The surface in play is a mostly helical face of an acyl carrier protein from Paenibacillus, where leucine and tyrosine side chains lie among polar and charged ones. The binder covering it is a 120-residue nanobody (VHH).

Target sequence, possibly one domain of the full protein: MSEQLKSQLHTLVGEIIEVDDFASDAHLSEELSIDSMMLIEIVARIEQRYQVKVAEELLPQMTSVDAIYSVVSGLLSGESEAAAGASE

Starting binder: DVQLVESGGGLVQAGGSLGLSCAASGTIFSGSLVGWYRQAPGKQREMVATSLDDDLLNYADSAKGRFTISRDNAKNTVYLQMNSLKPEDTAVYYCNYLPGVSLYSVPQYWGQGTQVTVSS

Numbering runs sequentially along each chain, without an antibody numbering scheme. Every structure and every shift in binding here comes from computation, not measurement.

At the start, the binder's CDR1 meets target Gln4, Gln8, Arg49, Tyr50 and Gln51. CDR2 lies against target Ser2, Leu5, Tyr50, Ser73 and Leu75 to Ser77, while CDR3 reaches Leu12, Arg49 and Gln51. Each round alters the running best, initially the starting binder, and is compared with it. Changes are always to binder residues.

Round 1. My read on Tyr104→Arg in CDR3: probably no real difference in predicted affinity. The tyrosine only grazes target Arg45. The arginine forms a salt bridge with target Glu41 but also brings its positive charge near Arg45, so attraction and repulsion may cancel. The running best stays.

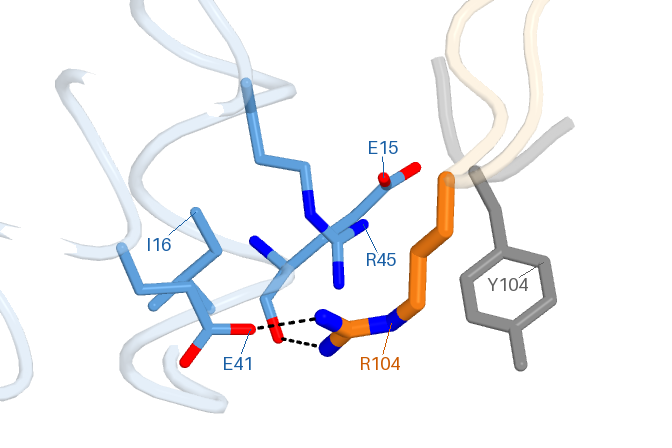
Tyr104→Arg near target Glu15, Glu41 and Arg45, with the old side chain gray, the new one orange and target residues blue. Each close-up shows one of several predicted models, with close polar atoms joined by dashes; a bond that most other predictions lack is treated as absent in the text.

Round 2. Flag on Gly31→Thr in CDR1: a large predicted affinity loss. The glycine's backbone hydrogen-bonds to target Gln4, Gln8 and Arg49, whereas the threonine variant has no reliable placement on the target. A side chain may disturb this close backbone approach. Gly31 stays.

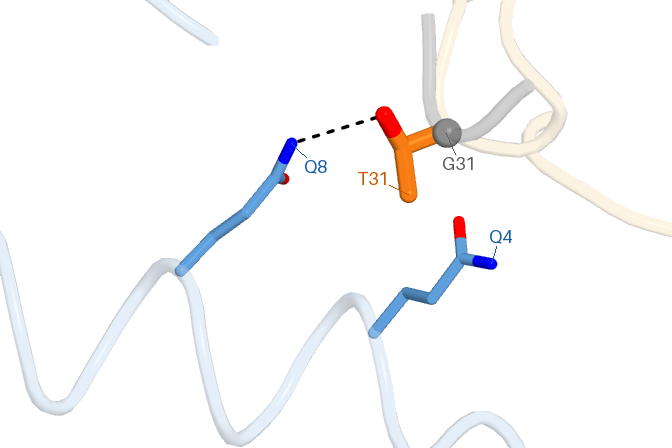
Gly31→Thr beside target Gln4 and Gln8.

Round 3. Leu52→Phe in CDR2 likely favors complex formation, by a wide computed margin. The leucine rests on target Leu5 and Tyr50; the ring keeps both and adds Gln4, Gln8 and Leu76. Broader coverage of this largely hydrophobic patch seems to outweigh two lost hydrogen bonds, from binder Gly31 to target Gln4 and from binder Asn58 to the target Leu75 backbone. This becomes the running best.

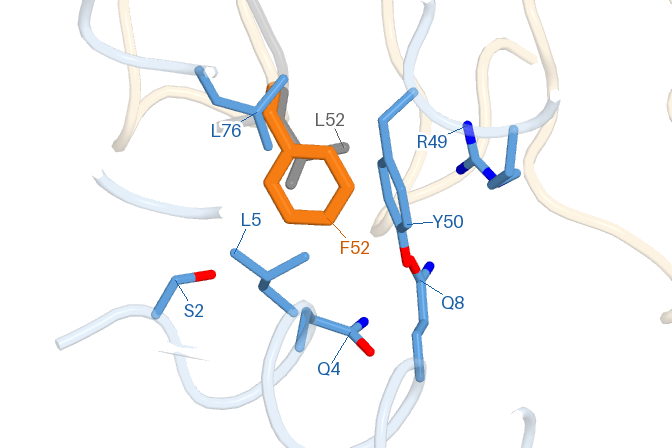
Leu52→Phe among target Gln4, Leu5, Gln8, Tyr50 and Leu76.

Round 4. With Leu56→Phe in CDR2 and Leu103→Ile in CDR3 installed, the design is predicted to be a superior binder. Position 56 extends from target Ser73 and Leu76 to Ser2 and Leu5 as well. Position 103 gives up contact with target Glu15 and a backbone hydrogen bond to Arg45, and now just brushes Arg49. Binder Asn58 loses a hydrogen bond to the target Gly78 backbone. The added ring is a plausible source of the gain, but neither change is isolated. Both enter the running best.

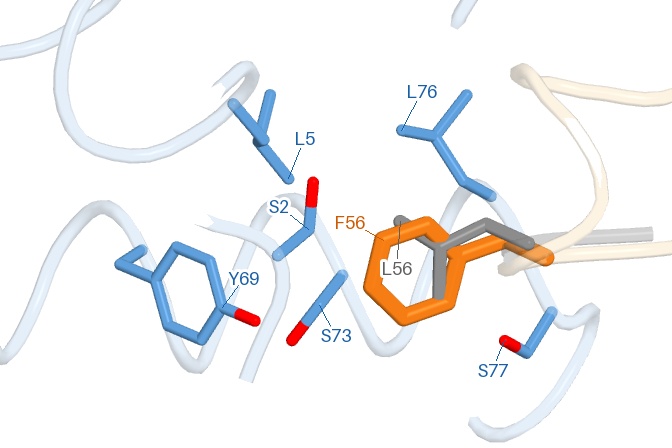
Leu56→Phe with target Ser2, Leu5, Ser73 and Leu76.

Round 5. In silico, Phe52→Ile, Phe56→Leu and Tyr104→Phe together should sharply lower affinity. In the running best, the two CDR2 rings share target Leu5 and Leu76, and Tyr104 lies against target Glu15 and Arg45. The variant yields no trustworthy pose. Removing both rings may leave the hydrophobic patch underfilled, though the lost hydroxyl could also matter. None is kept.

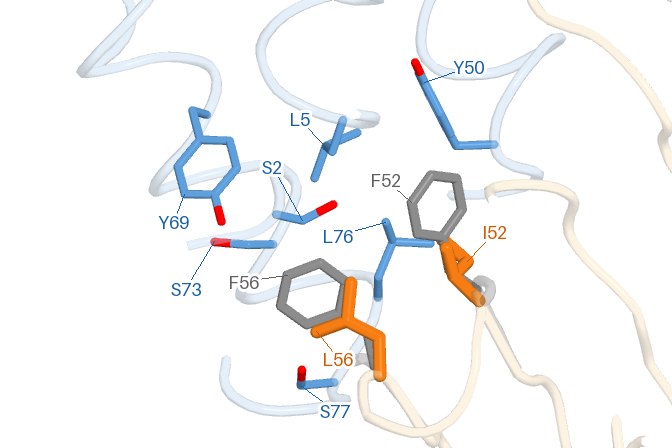
Phe52→Ile and Phe56→Leu overlaid on the earlier design's pose, near target Leu5, Tyr50, Ser73 and Leu76.

Round 6. The variant with Phe56→Trp and, in CDR3, Gln108→Tyr is one to drop, with much weaker predicted binding. Beforehand, Phe56 covers target Ser2, Leu5, Ser73 and Leu76, and Gln108 hardly reaches target Gln51. Afterward, the binding mode is uncertain. Tryptophan may be too large for its site, but the tyrosine could share the blame.

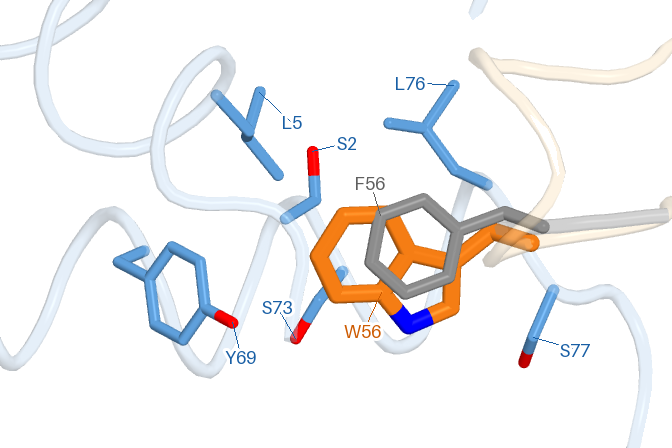
Phe56→Trp near target Ser2, Leu5, Tyr69, Ser73 and Leu76.

Round 7. My read on Leu33→Phe in CDR1: probably a loss in affinity, going by the prediction. The ring retains the leucine's contacts with target Tyr50 and Gln51 and adds Leu76. The contacts do not explain the loss, though the ring might crowd binder Phe52, which already covers Tyr50 and Leu76. Leu33 stays.

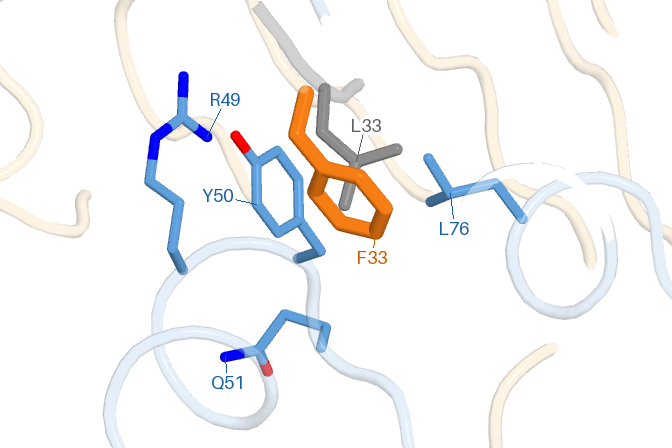
Leu33→Phe beside target Tyr50, Gln51 and Leu76.

Round 8. Flag on Val101→Thr with Tyr104→Arg, both in CDR3: no appreciable shift in predicted affinity. Position 101 loses its faint contact with target Arg49. Position 104 goes from resting on target Glu15 and Arg45 to skimming Glu15, without a salt bridge. Neither original side chain appears essential, and the running best is unchanged.

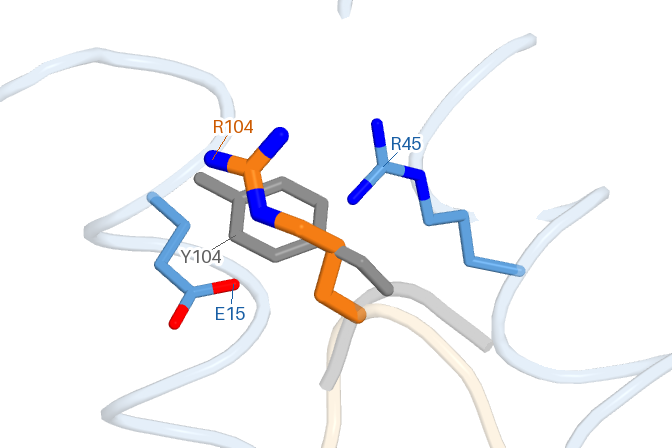
Tyr104→Arg near target Glu15 and Arg45.

Round 9. Phe52→Tyr, with Leu98→Val and Ser102→Met in CDR3, likely leaves complex formation about unaffected in the model. The tyrosine keeps ring contacts with target Leu5, Tyr50 and Leu76 and hydrogen-bonds to Gln8 and the Leu5 backbone. The shorter Val98 loosens contact with target Gln51, while Met102 trades the serine's slight touch on target Arg49 for Ser7, Gln8 and Thr11. Gains and losses may offset one another. None is carried forward.

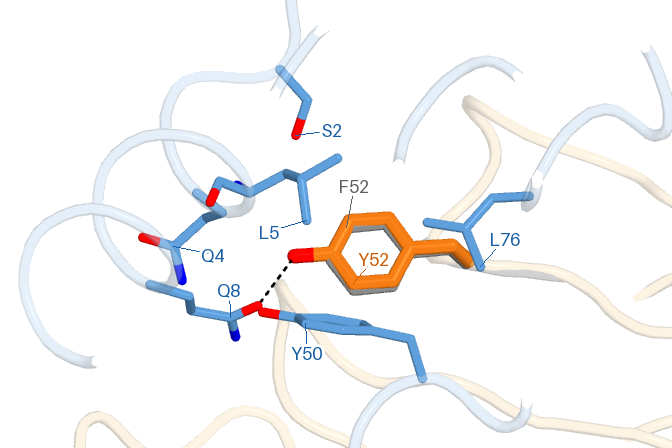
Phe52→Tyr with target Leu5, Gln8, Tyr50 and Leu76.

Round 10. With Asp55→Leu in CDR2 and Val106→Gly in CDR3 installed, the design is expected to be a far inferior binder. Leu55 still touches target Ser2 but cannot make the aspartate's hydrogen bond to it. Gly106 loses the valine's contact with target Arg49 and may also loosen the loop. Either could account for the result, and both are discarded.

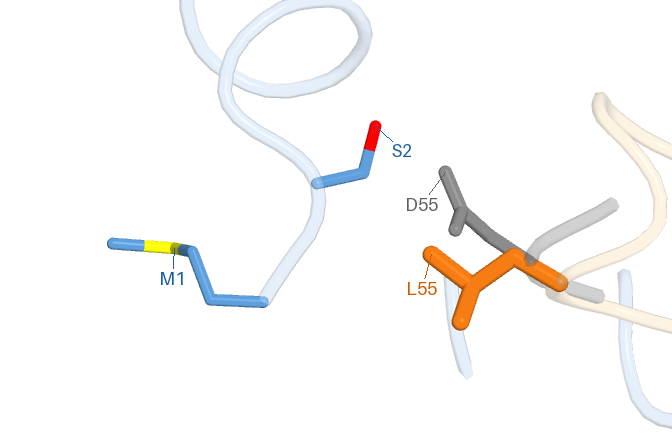
Asp55→Leu next to target Met1 and Ser2.

Round 11. In silico, Asn58→Gln in CDR2 should lower affinity substantially. The asparagine sits against target Ser77. The longer glutamine keeps that contact, adds Gly78 and hydrogen-bonds to the Leu75 backbone. These extra contacts leave the loss unexplained, and Asn58 stays.

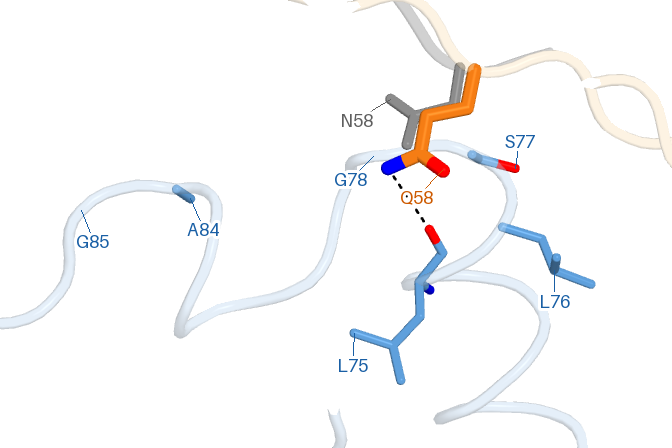
Asn58→Gln beside target Leu75, Ser77 and Gly78.

Round 12. The Phe52→Leu variant is set aside, as it is predicted to bind far worse. The ring spans target Leu5, Gln8, Tyr50 and Leu76; with leucine restored, no dependable pose emerges. This single reversal agrees with round 3 and suggests that Phe56 cannot stand in for the ring at 52.

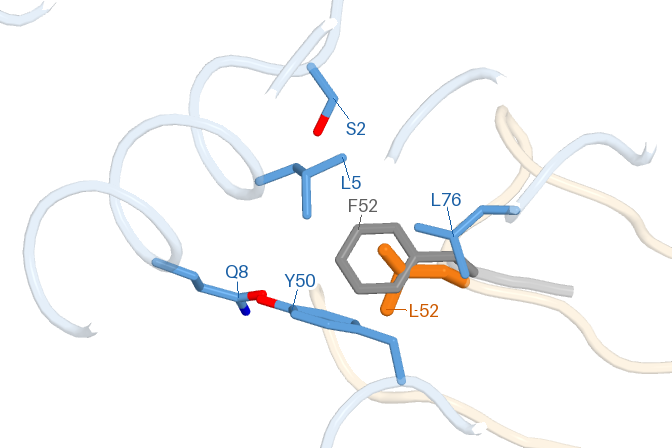
Phe52→Leu among target Leu5, Gln8, Tyr50 and Leu76.

Round 13. My read on Gly31→Leu with CDR3's Gly100→Arg and Val106→Ile: probably a large loss in computed affinity. Both glycines hydrogen-bond to target Gln8 through their backbones, and Val106 leans on target Arg49. The variant cannot be placed with confidence. Replacing Gly31 echoes round 2, and a new positive charge near Arg49 could be unfavorable, but the effects are inseparable. None is kept.

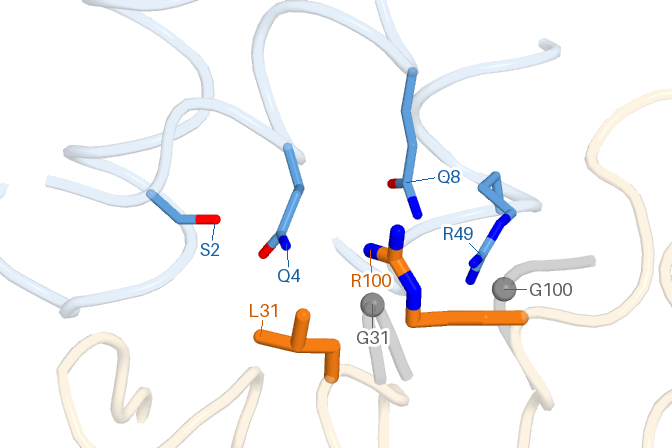
Gly31→Leu and Gly100→Arg near target Gln4, Gln8 and Arg49.

Round 14. Flag on Leu33→Trp with CDR2's Asp53→Leu: a steep predicted drop in affinity. Leu33 fits against target Tyr50 and Gln51, and Asp53 lies just within reach of target Gln4. The variant has no convincing pose. Excess bulk at 33 would be consistent with round 7, although losing the aspartate may contribute. The running best stands.

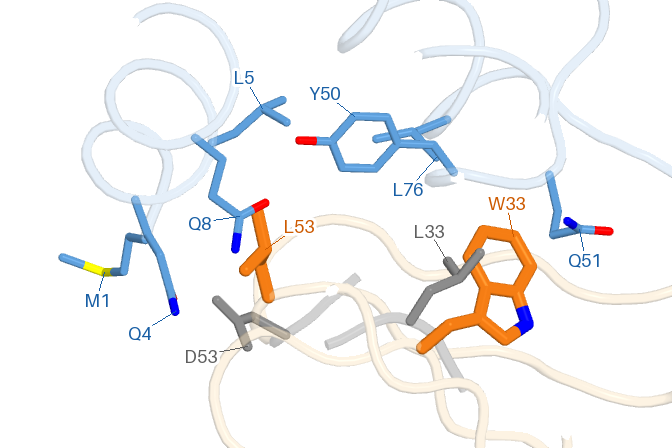
Leu33→Trp and Asp53→Leu near target Gln4, Tyr50 and Gln51.

Round 15. Gly31→Trp, Phe56→Tyr and Ile103→Ala likely disfavor complex formation, strongly so in the model. Trp31 keeps the backbone hydrogen bond to target Gln8, adds one to Arg49 and touches Gln4. Tyr56 leaves target Ser2 but hydrogen-bonds to Tyr69. Ala103 moves from the fringe of target Arg49 to Leu12, Glu15 and Ile16, with a backbone hydrogen bond to Glu15, and binder Tyr104 also reaches Ile16. Against these additions, binder Ser30 loses its hydrogen bond to target Gln4. The contacts alone do not account for so large a loss. All three are discarded.

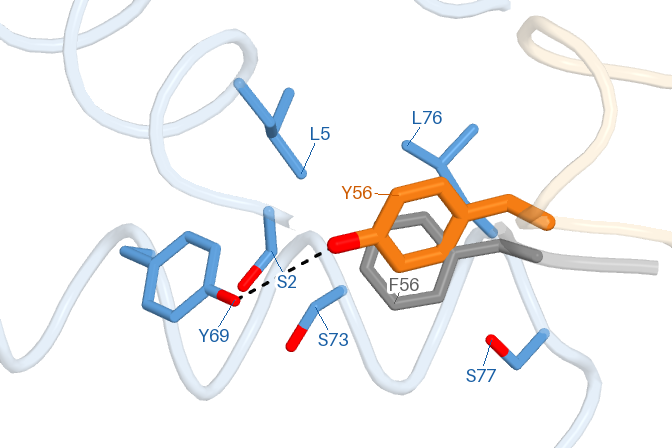
Phe56→Tyr with target Ser2, Leu5, Tyr69, Ser73 and Leu76.

Round 16. With Asn58→Phe installed, the design is predicted to be a much poorer binder. Like glutamine, the ring reaches target Gly78 as well as Ser77. Contacts again offer no explanation; perhaps a larger residue sits badly against the end of this target helix. Asn58 stays.

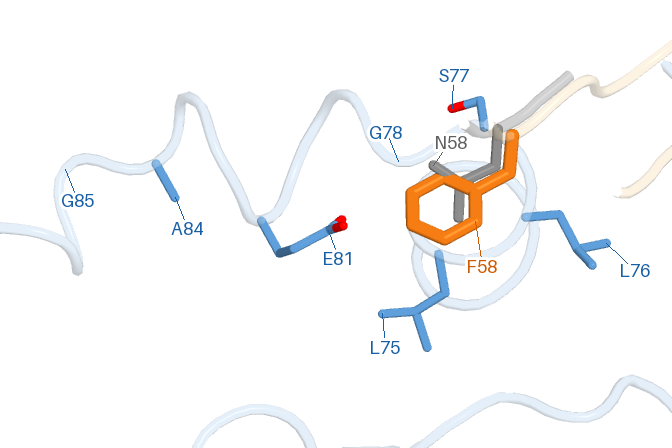
Asn58→Phe near target Leu76, Ser77 and Gly78.

Round 17. In silico, Gly100→Leu, Ser102→Asp and Tyr104→Arg together should raise affinity. Position 100 exchanges its backbone hydrogen bond to target Gln8 for one to Arg49, and the leucine settles against Arg49 and Tyr50. Position 102 goes from grazing Arg49 to a backbone hydrogen bond with it. Arg104 leaves target Arg45 and forms a salt bridge with Glu15, while binder Ile103 gains contact with target Leu12 and Arg49. Since Arg104 brought no gain in rounds 1 and 8, the benefit may depend on its neighbors reseating the loop. All three enter the running best.

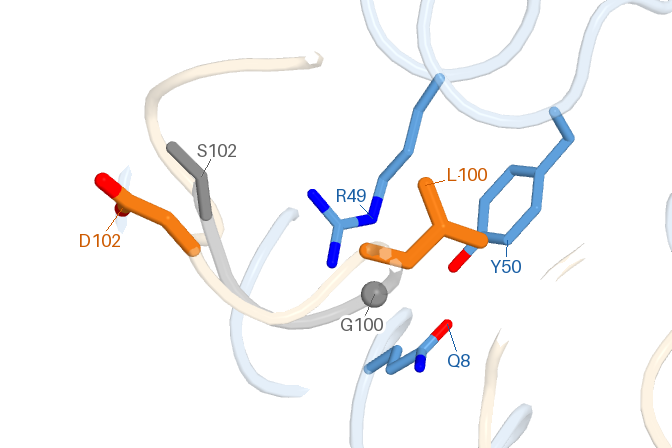
Gly100→Leu and Ser102→Asp with target Gln8, Arg49 and Tyr50.

Round 18. The Gln108→Phe variant is one to drop, with weaker predicted binding. The ring makes fuller contact with target Gln51 than the glutamine does, but binder Leu98 loses its own contact there. The ring seems to displace an existing interaction, so Gln108 stays.

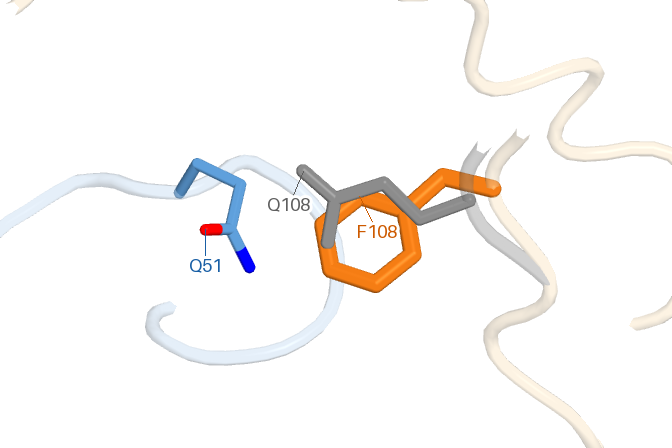
Gln108→Phe beside target Gln51.

Round 19. My read on Asn58→Ile: probably a large loss in predicted affinity. The asparagine now rests on target Ser77 and Gly78, whereas the isoleucine variant finds no credible pose. With longer, aromatic and branched replacements all faring badly, the site seems to need asparagine's particular size and polarity. The change is not kept.

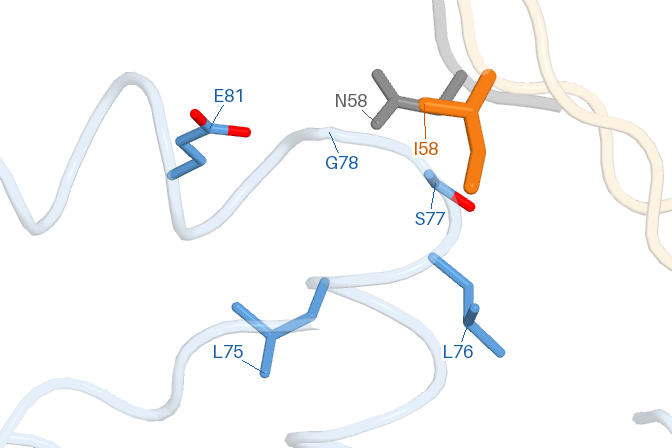
Asn58→Ile overlaid on the earlier design's pose, near target Leu76, Ser77 and Gly78.

The overall best is the round 17 design, carrying Leu52→Phe, Leu56→Phe, Gly100→Leu, Ser102→Asp, Leu103→Ile and Tyr104→Arg. It is predicted to bind far better than the starting binder, and its interface is modelled with confidence.

Final binder: DVQLVESGGGLVQAGGSLGLSCAASGTIFSGSLVGWYRQAPGKQREMVATSFDDDFLNYADSAKGRFTISRDNAKNTVYLQMNSLKPEDTAVYYCNYLPLVDIRSVPQYWGQGTQVTVSS

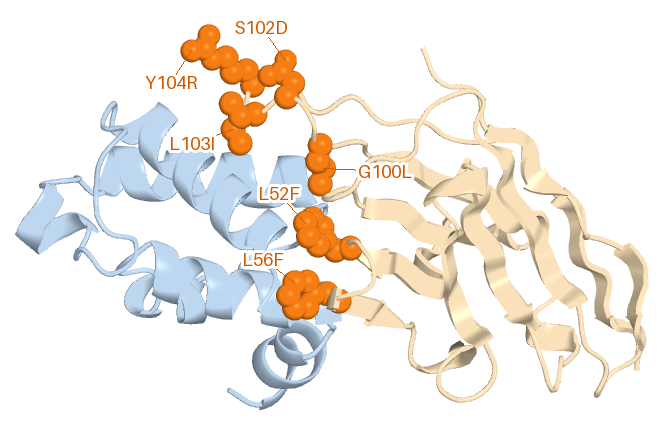
The whole final complex, with the target pale blue, the binder pale orange and side chains that differ from the start shown as orange spheres.

Against this target, the predictions favor aromatic coverage of the patch around its Leu5 and Leu76. The firmest evidence is for phenylalanine at binder position 52, with tyrosine tolerated in one combination. Phenylalanine at 56 extends that coverage to target Ser2, Tyr69 and Ser73, though it is never tested alone.

Around the patch, the predictions favor keeping the binder's compact residues: Ser30 and Gly31 for hydrogen bonds to target Gln4 and Gln8, Leu33 against Tyr50 and Gln51, Asp55 beside Ser2, and Asn58 against Ser77 and Gly78. In CDR3 they favor, as a group, aliphatic side chains at 98, 100, 103 and 106 over target Leu12, Arg49, Tyr50 and Gln51, backbone hydrogen bonds from Leu100 and Asp102 to Arg49, and an arginine at 104 paired with target Glu15.

The predictions argue against removing the ring at binder position 52, replacing Gly31 or Asn58, and placing aromatic bulk at 33 or 108. Added contacts alone are a poor guide on this surface, since several variants gain them and are still predicted to bind worse.